# Nanobody changes against a DUF7674 domain-containing protein

The target, a DUF7674 domain-containing protein: MINQEIFFDKLFDLVPKLRLFYENEKMEWLPDNPPVTFLMSNLAREILKERFDIDIFSKLFIIIEDGVNSEKIGDAVATGFLESLYFNSNNLEKKMFLSLMGVNSKTYIISLCEFHGISL

The starting nanobody binder, numbered sequentially: QVQLQESGGGLVQAGGSLTLSCAVSGLTSRNALTGWFRQAPGKEREFVAAIRWSDGSTYYTDSVKGRFTISRDNAKNTVFLQMNSLKPEDTAVYYCAASDFFFDEFVHRLPLYVYWGQGTQVTVSS

Predicted complex (target, then binder):
Amino acid sequence: MINQEIFFDKLFDLVPKLRLFYENEKMEWLPDNPPVTFLMSNLAREILKERFDIDIFSKLFIIIEDGVNSEKIGDAVATGFLESLYFNSNNLEKKMFLSLMGVNSKTYIISLCEFHGISL
Amino acid sequence: QVQLQESGGGLVQAGGSLTLSCAVSGLTSRNALTGWFRQAPGKEREFVAAIRWSDGSTYYTDSVKGRFTISRDNAKNTVFLQMNSLKPEDTAVYYCAASDFFFDEFVHRLPLYVYWGQGTQVTVSS
Repeated sequence: MINQEIFFDKLFDLVPKLRLFYENEKMEWLPDNPPVTFLMSNLAREILKERFDIDIFSKLFIIIEDGVNSEKIGDAVATGFLESLYFNSNNLEKKMFLSLMGVNSKTYIISLCEFHGISL
Repeated sequence: QVQLQESGGGLVQAGGSLTLSCAVSGLTSRNALTGWFRQAPGKEREFVAAIRWSDGSTYYTDSVKGRFTISRDNAKNTVFLQMNSLKPEDTAVYYCAASDFFFDEFVHRLPLYVYWGQGTQVTVSS
């Protein structure tokens, strides 16, 4: 099962500039550590600042699905990374992201939208 | 997408009062925490007060307790800072700020807040 270290390693291998962002975030929080869910949310926001092609996003959503399915980090990936990525994206991105989501990622987003009365 | 717009700043005599407003637009239902920071000339931005949207819990820095009151209007997505008994030391640019996350122990921490307004000047003359 994927853990936090493996999730970040896969993420940083896919989008290397996120490693520097991650280290800078940790410095901003000293002497504390950033909460993991907050950190995942900000990493997702950084991804939205870049114009990646669909191949990168396809690989990203495989990493996200593995993370969502983890008993160890699934809540942080879902509530932090996935939510931030989807809800901060524009309408065209939302359509693409929904088409690339794995089953549990998609179920999570759909259920969250229904709970909050947000149309897809 | 989330936008914060402050209003209500101005010039006031020491001992006076002002109410600041922060209109929050582009909200998802995930806006967990909205509050105020202030920055005096030559100083770092410092935490003033915050309110948790879900239950109305309020948080204040020590220097404003008993003088400032933060409140919210859920229907209007607006947060208010009532500032009473103003002192020259309260002179600063006041910034509305928000976070998608609530962590009780980190409400005062600047990096928790990812959405920021442009600021409104409050000047307290002696």

All structures and binding effects here are computed predictions, not measurements.

## Mutant 1: L to N at position 27, F to G at 103, L to R at 110

How do these changes alter binding?

Prediction: They boost binding and are carried forward. Two previously idle binder positions engage: N27 hydrogen-bonds to the target's F87 backbone, and R110 forms a salt bridge with target E28. These gains apparently outweigh losing binder F103's packing against target P35 and F38.

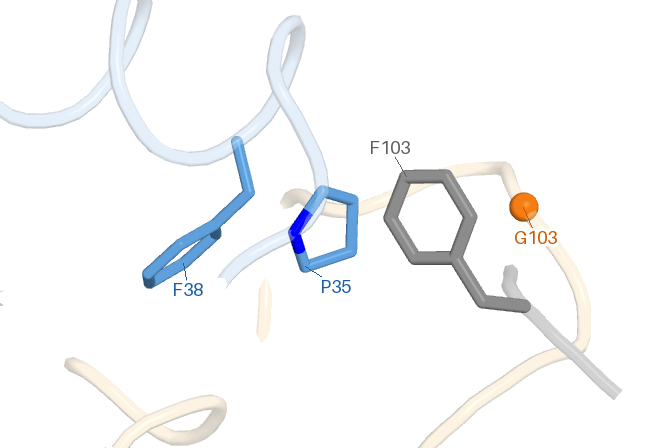
F to G at position 103 near target P35 and F38, with old side chains gray, new ones orange and target residues blue. Each close-up shows one of several predicted models, with close polar atoms joined by dashes; the text counts only contacts that most of the models share.

## Mutant 2: R to Y at position 30, R to Q at 109, L to V at 112

Assume these changes are introduced. Is binding predicted to drop?

Prediction: Yes, sharply, so mutant 1 stays. No reliable pose emerges. Likely costs include the binder arginines' salt bridges to target E83 and D32, and the leucine's reach toward target W29 and F38.

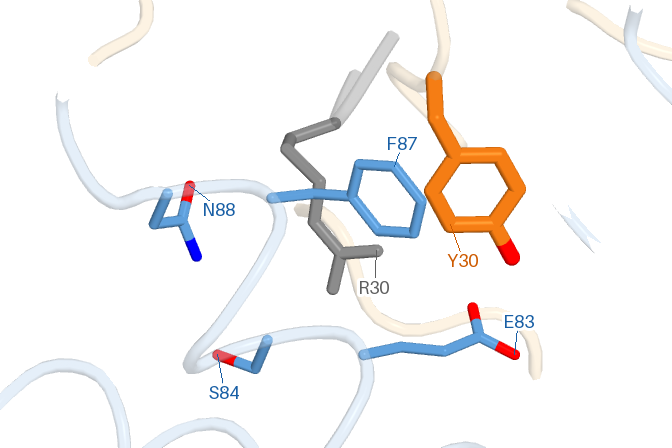
R to Y at position 30, overlaid on the earlier pose near target E83 and F87.

## Mutant 3: F to W at position 101, V to I at 114, Y to P at 115

Do these changes improve recognition of the target?

Prediction: No, modelled recognition falls far below mutant 1's, with no dependable pose. Larger side chains may crowd target F38, which binder F101 and V114 both touch, and proline may distort the loop.

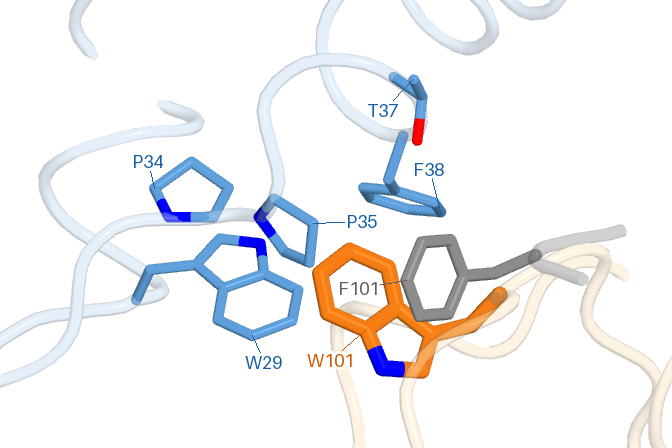
F to W at position 101, overlaid on the earlier pose near target P35 and F38.

## Mutant 4: S to I at position 29, A to P at 32, Y to D at 115

Consider these changes. Do they raise, lower or preserve binding?

Prediction: They raise expected binding, giving the best design so far. Unlike serine, binder I29 nestles against target F87, H116 and I118, a largely hydrophobic patch. Binder D115 replaces a glancing contact with a salt bridge to target R45. Binder P32 makes no steady contact, while nearby R30 gains contacts with target T79, E83 and S84.

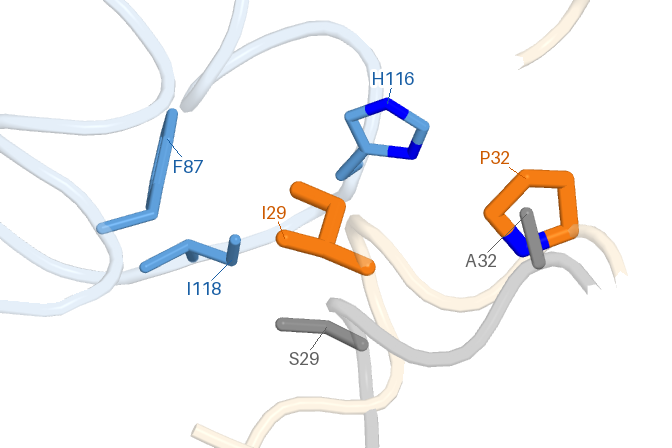
S to I at position 29 and A to P at 32, with target F87, H116 and I118.

## Mutant 5: I to S at position 29, L to A at 33, G to Y at 103

What happens to binding?

Prediction: It erodes severely, so mutant 4 stays. The pose is uncertain. Of the replaced binder residues only I29 holds the target, so losing its hydrophobic packing is a plausible cause.

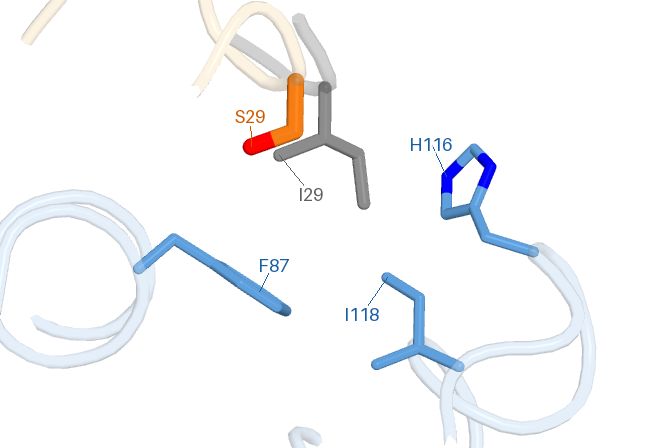
I to S at position 29, overlaid on the earlier pose near target F87, H116 and I118.

## Mutant 6: N to G at position 27, D to N at 100, F to N at 106

Suppose mutant 4 takes these changes. Is binding predicted to drop?

Prediction: Yes, steeply, leaving no trustworthy pose. The binder gives up N27's hydrogen bond and F106's aromatic packing against target W29, D32 and P35. Its hydrogen bond from position 100 to target S41 may also suffer.

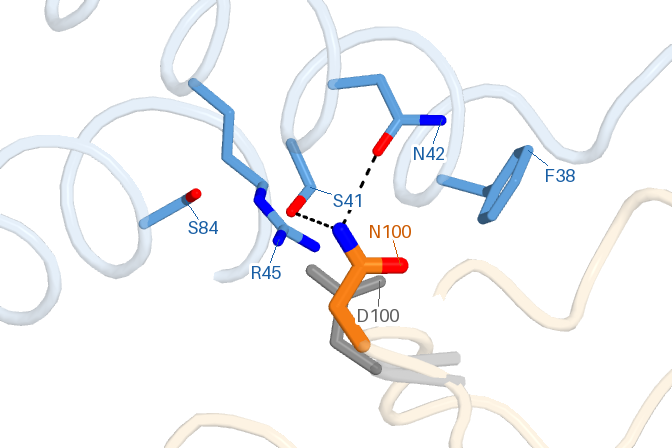
D to N at position 100 near target S41 and R45.

## Mutant 7: I to Q at position 29, R to N at 30, P to W at 111

Does this combination confer better recognition than mutant 4?

Prediction: No, computed recognition worsens greatly, and placement is unreliable. Asparagine cannot reproduce binder R30's salt bridge to target E83, glutamine probably suits the hydrophobic patch poorly, and tryptophan may crowd the proline's site against target E28 and W29.

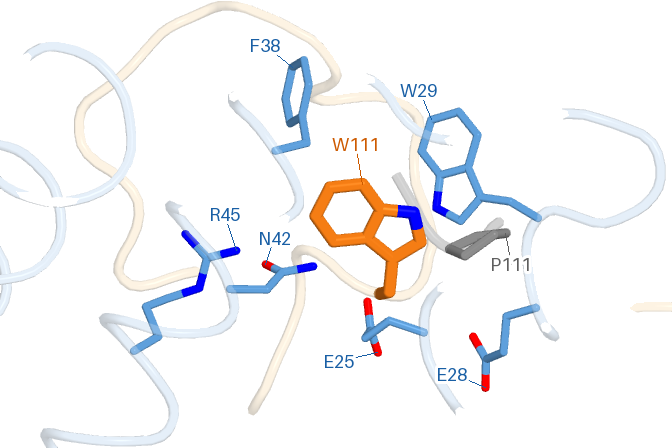
P to W at position 111 near target E28 and W29.

## Mutant 8: R to L at position 109, L to D at 112, V to A at 114

Does this set raise, lower or preserve binding?

Prediction: It lowers modelled binding far below mutant 4's, with no convincing pose. Leucine cannot supply binder R109's bonds to target D32 and the E28 and W29 backbone. The other changes probably strip hydrophobic cover from target F38.

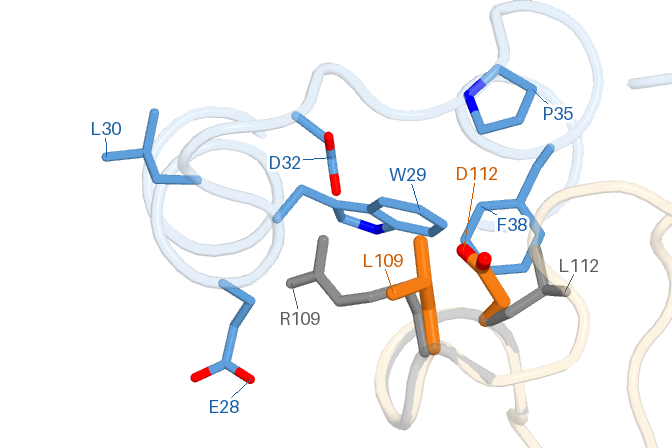
R to L at position 109 and L to D at 112, overlaid on the earlier pose near target W29, D32 and F38.

## Mutant 9: D to E at position 100, F to Y at 101, D to Y at 115

How does binding respond?

Prediction: It erodes, so mutant 4 stays. Binder E100 trades target S41 for R45 and N88, while binder Y101 packs as phenylalanine does. Losing binder D115's salt bridge may matter, although E100 forms its own with target R45.

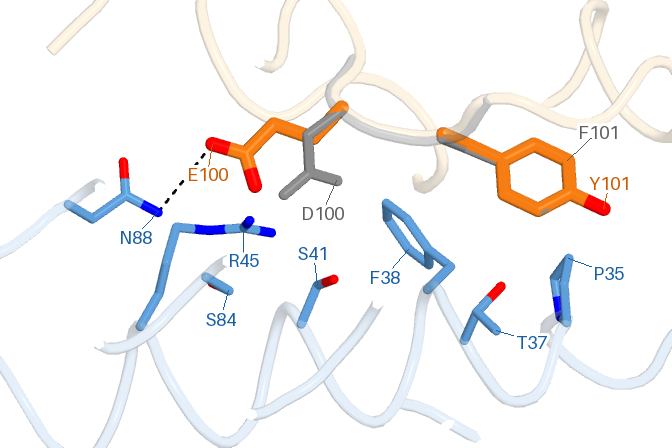
D to E at position 100 and F to Y at 101, near target F38, R45 and N88.

## Mutant 10: N to Y at position 27, R to W at 30, R to Q at 109

Assume mutant 4 receives these changes. Is binding expected to drop?

Prediction: Yes, drastically, and no pose is dependable. The likely reason is the combined loss of hydrogen bonds to the target backbone and salt bridges to target E83 and D32.

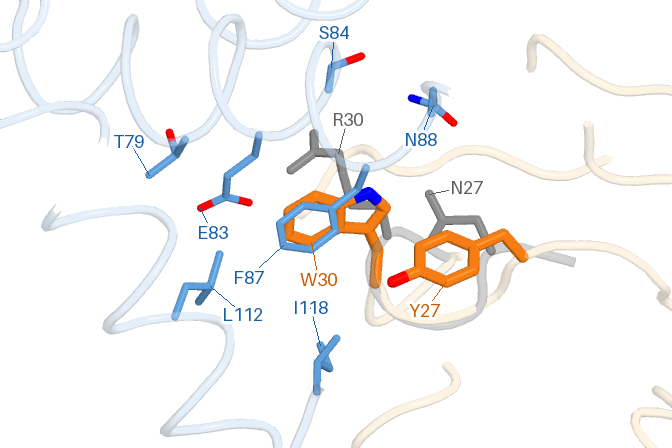
N to Y at position 27 and R to W at 30, near target E83 and F87.

## Mutant 11: N to L at position 27, I to S at 29, D to Y at 115

Do these changes improve on mutant 4's recognition?

Prediction: No, expected recognition is far worse. Binder positions 27 and 29 release the target's F87 patch, and binder Y115 only grazes target R45, forfeiting the salt bridge. Binder R30 also loses its hydrogen bond to target T79.

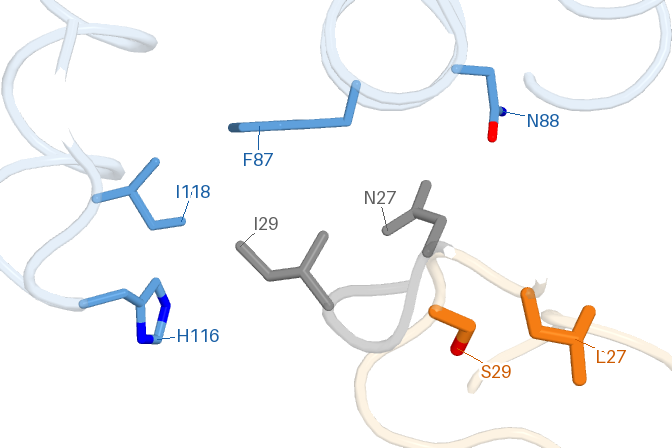
N to L at position 27 and I to S at 29, near target F87, H116 and I118.

## Mutant 12: L to A at position 33, G to Y at 103, D to E at 104

Consider this combination. Does it raise, lower or preserve binding?

Prediction: It raises computed binding and becomes the best design so far. Binder Y103 lays a ring against target P35 and F38, where glycine offers nothing, and binder F101 shifts from target P35 to T37 and S41. This packing plausibly explains the gain, though binder A33 and E104, without steady contacts, could help indirectly.

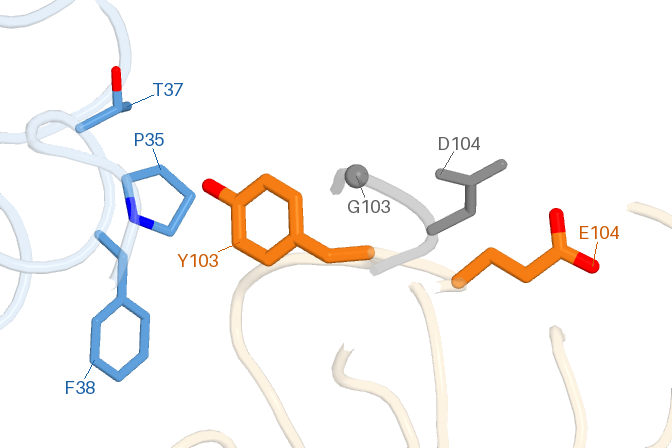
G to Y at position 103 and D to E at 104, with target P35 and F38.

## Mutant 13: R to S at position 30, Y to L at 103, D to L at 115

What do these changes do to binding?

Prediction: They erode it heavily, so mutant 12 stays. Binder S30 keeps none of arginine's contacts, including the salt bridge to target E83. Binder L103 reaches target P35 but not F38, and uncharged binder L115 merely brushes target R45.

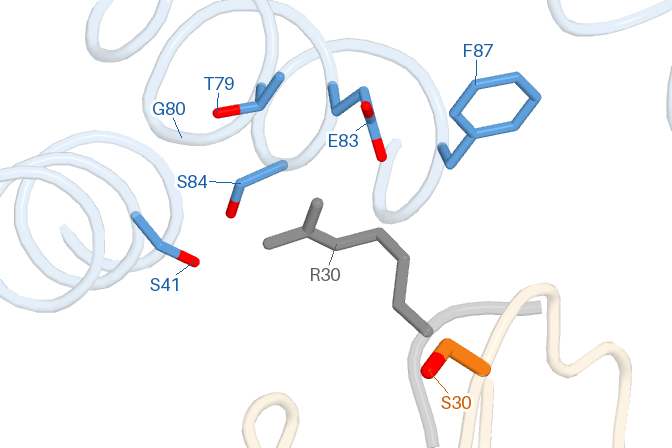
R to S at position 30 near target S41, T79 and E83.

## Mutant 14: N to R at position 27, D to N at 100, F to Y at 101

Suppose mutant 12 takes these changes. Is binding predicted to drop?

Prediction: Yes. Binder R27 loses the hydrogen bond to target F87, and neutral binder N100 gives up bonds to target S41 and R45. Binder Y101 adds a hydrogen bond to the target's T79 backbone, but binder R30 loses its own there, suggesting competition.

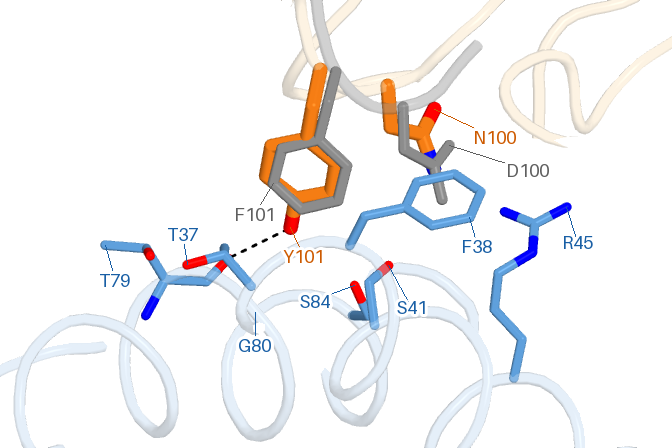
D to N at position 100 and F to Y at 101, near target S41, R45 and T79.

## Mutant 15: R to F at position 30, Y to F at 103, F to N at 106

Does this set confer better recognition than mutant 12?

Prediction: No, modelled recognition worsens greatly. Binder F30 trades arginine's polar network for target F87, H116 and I118, apparently displacing binder I29 from target F87. Binder F103 loses target F38, and binder N106 loses target D32.

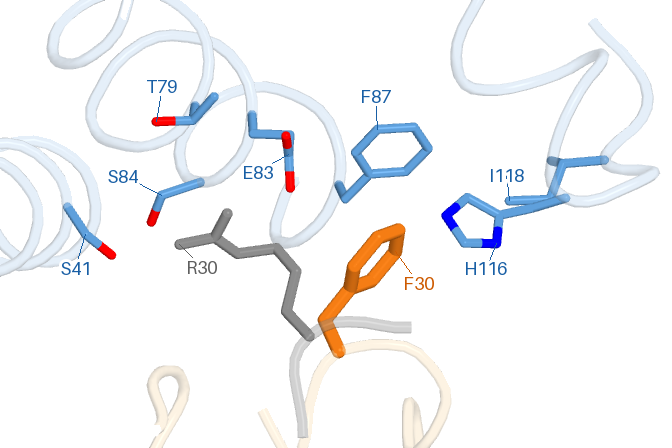
R to F at position 30 near target E83, F87 and H116.

## What this target wants from a binder

Mutant 12 is best overall, predicted to bind far better than the start: QVQLQESGGGLVQAGGSLTLSCAVSGNTIRNPATGWFRQAPGKEREFVAAIRWSDGSTYYTDSVKGRFTISRDNAKNTVFLQMNSLKPEDTAVYYCAASDFFYEEFVHRRPLYVDWGQGTQVTVSS

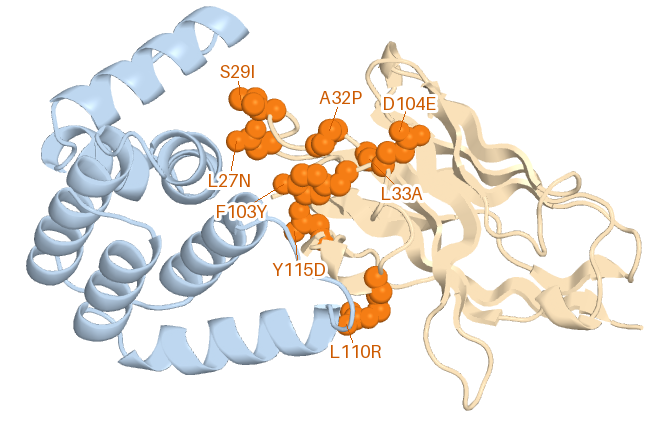
The final complex, with the target pale blue, the binder pale orange and changed side chains as orange spheres.

In the binder's CDR1 loop, the predictions favor hydrogen-bonding N27 and hydrophobic I29 at the target's F87 patch, plus R30, long and charged enough to link target S41, T79 and E83.

In CDR3, they favor aromatics at 101, 103 and 106 and nonpolar P111, L112 and V114, covering the surface around target W29, P35 and F38. Complementary charges flank this core: binder R109 and R110 meet target D32 and E28, while binder D100 and D115 meet target R45.

They disfavor replacing binder R30 or R109, neutralizing those aspartates, or making positions 29, 106 or 112 polar. Because every mutant combines changes, each position's share remains an inference.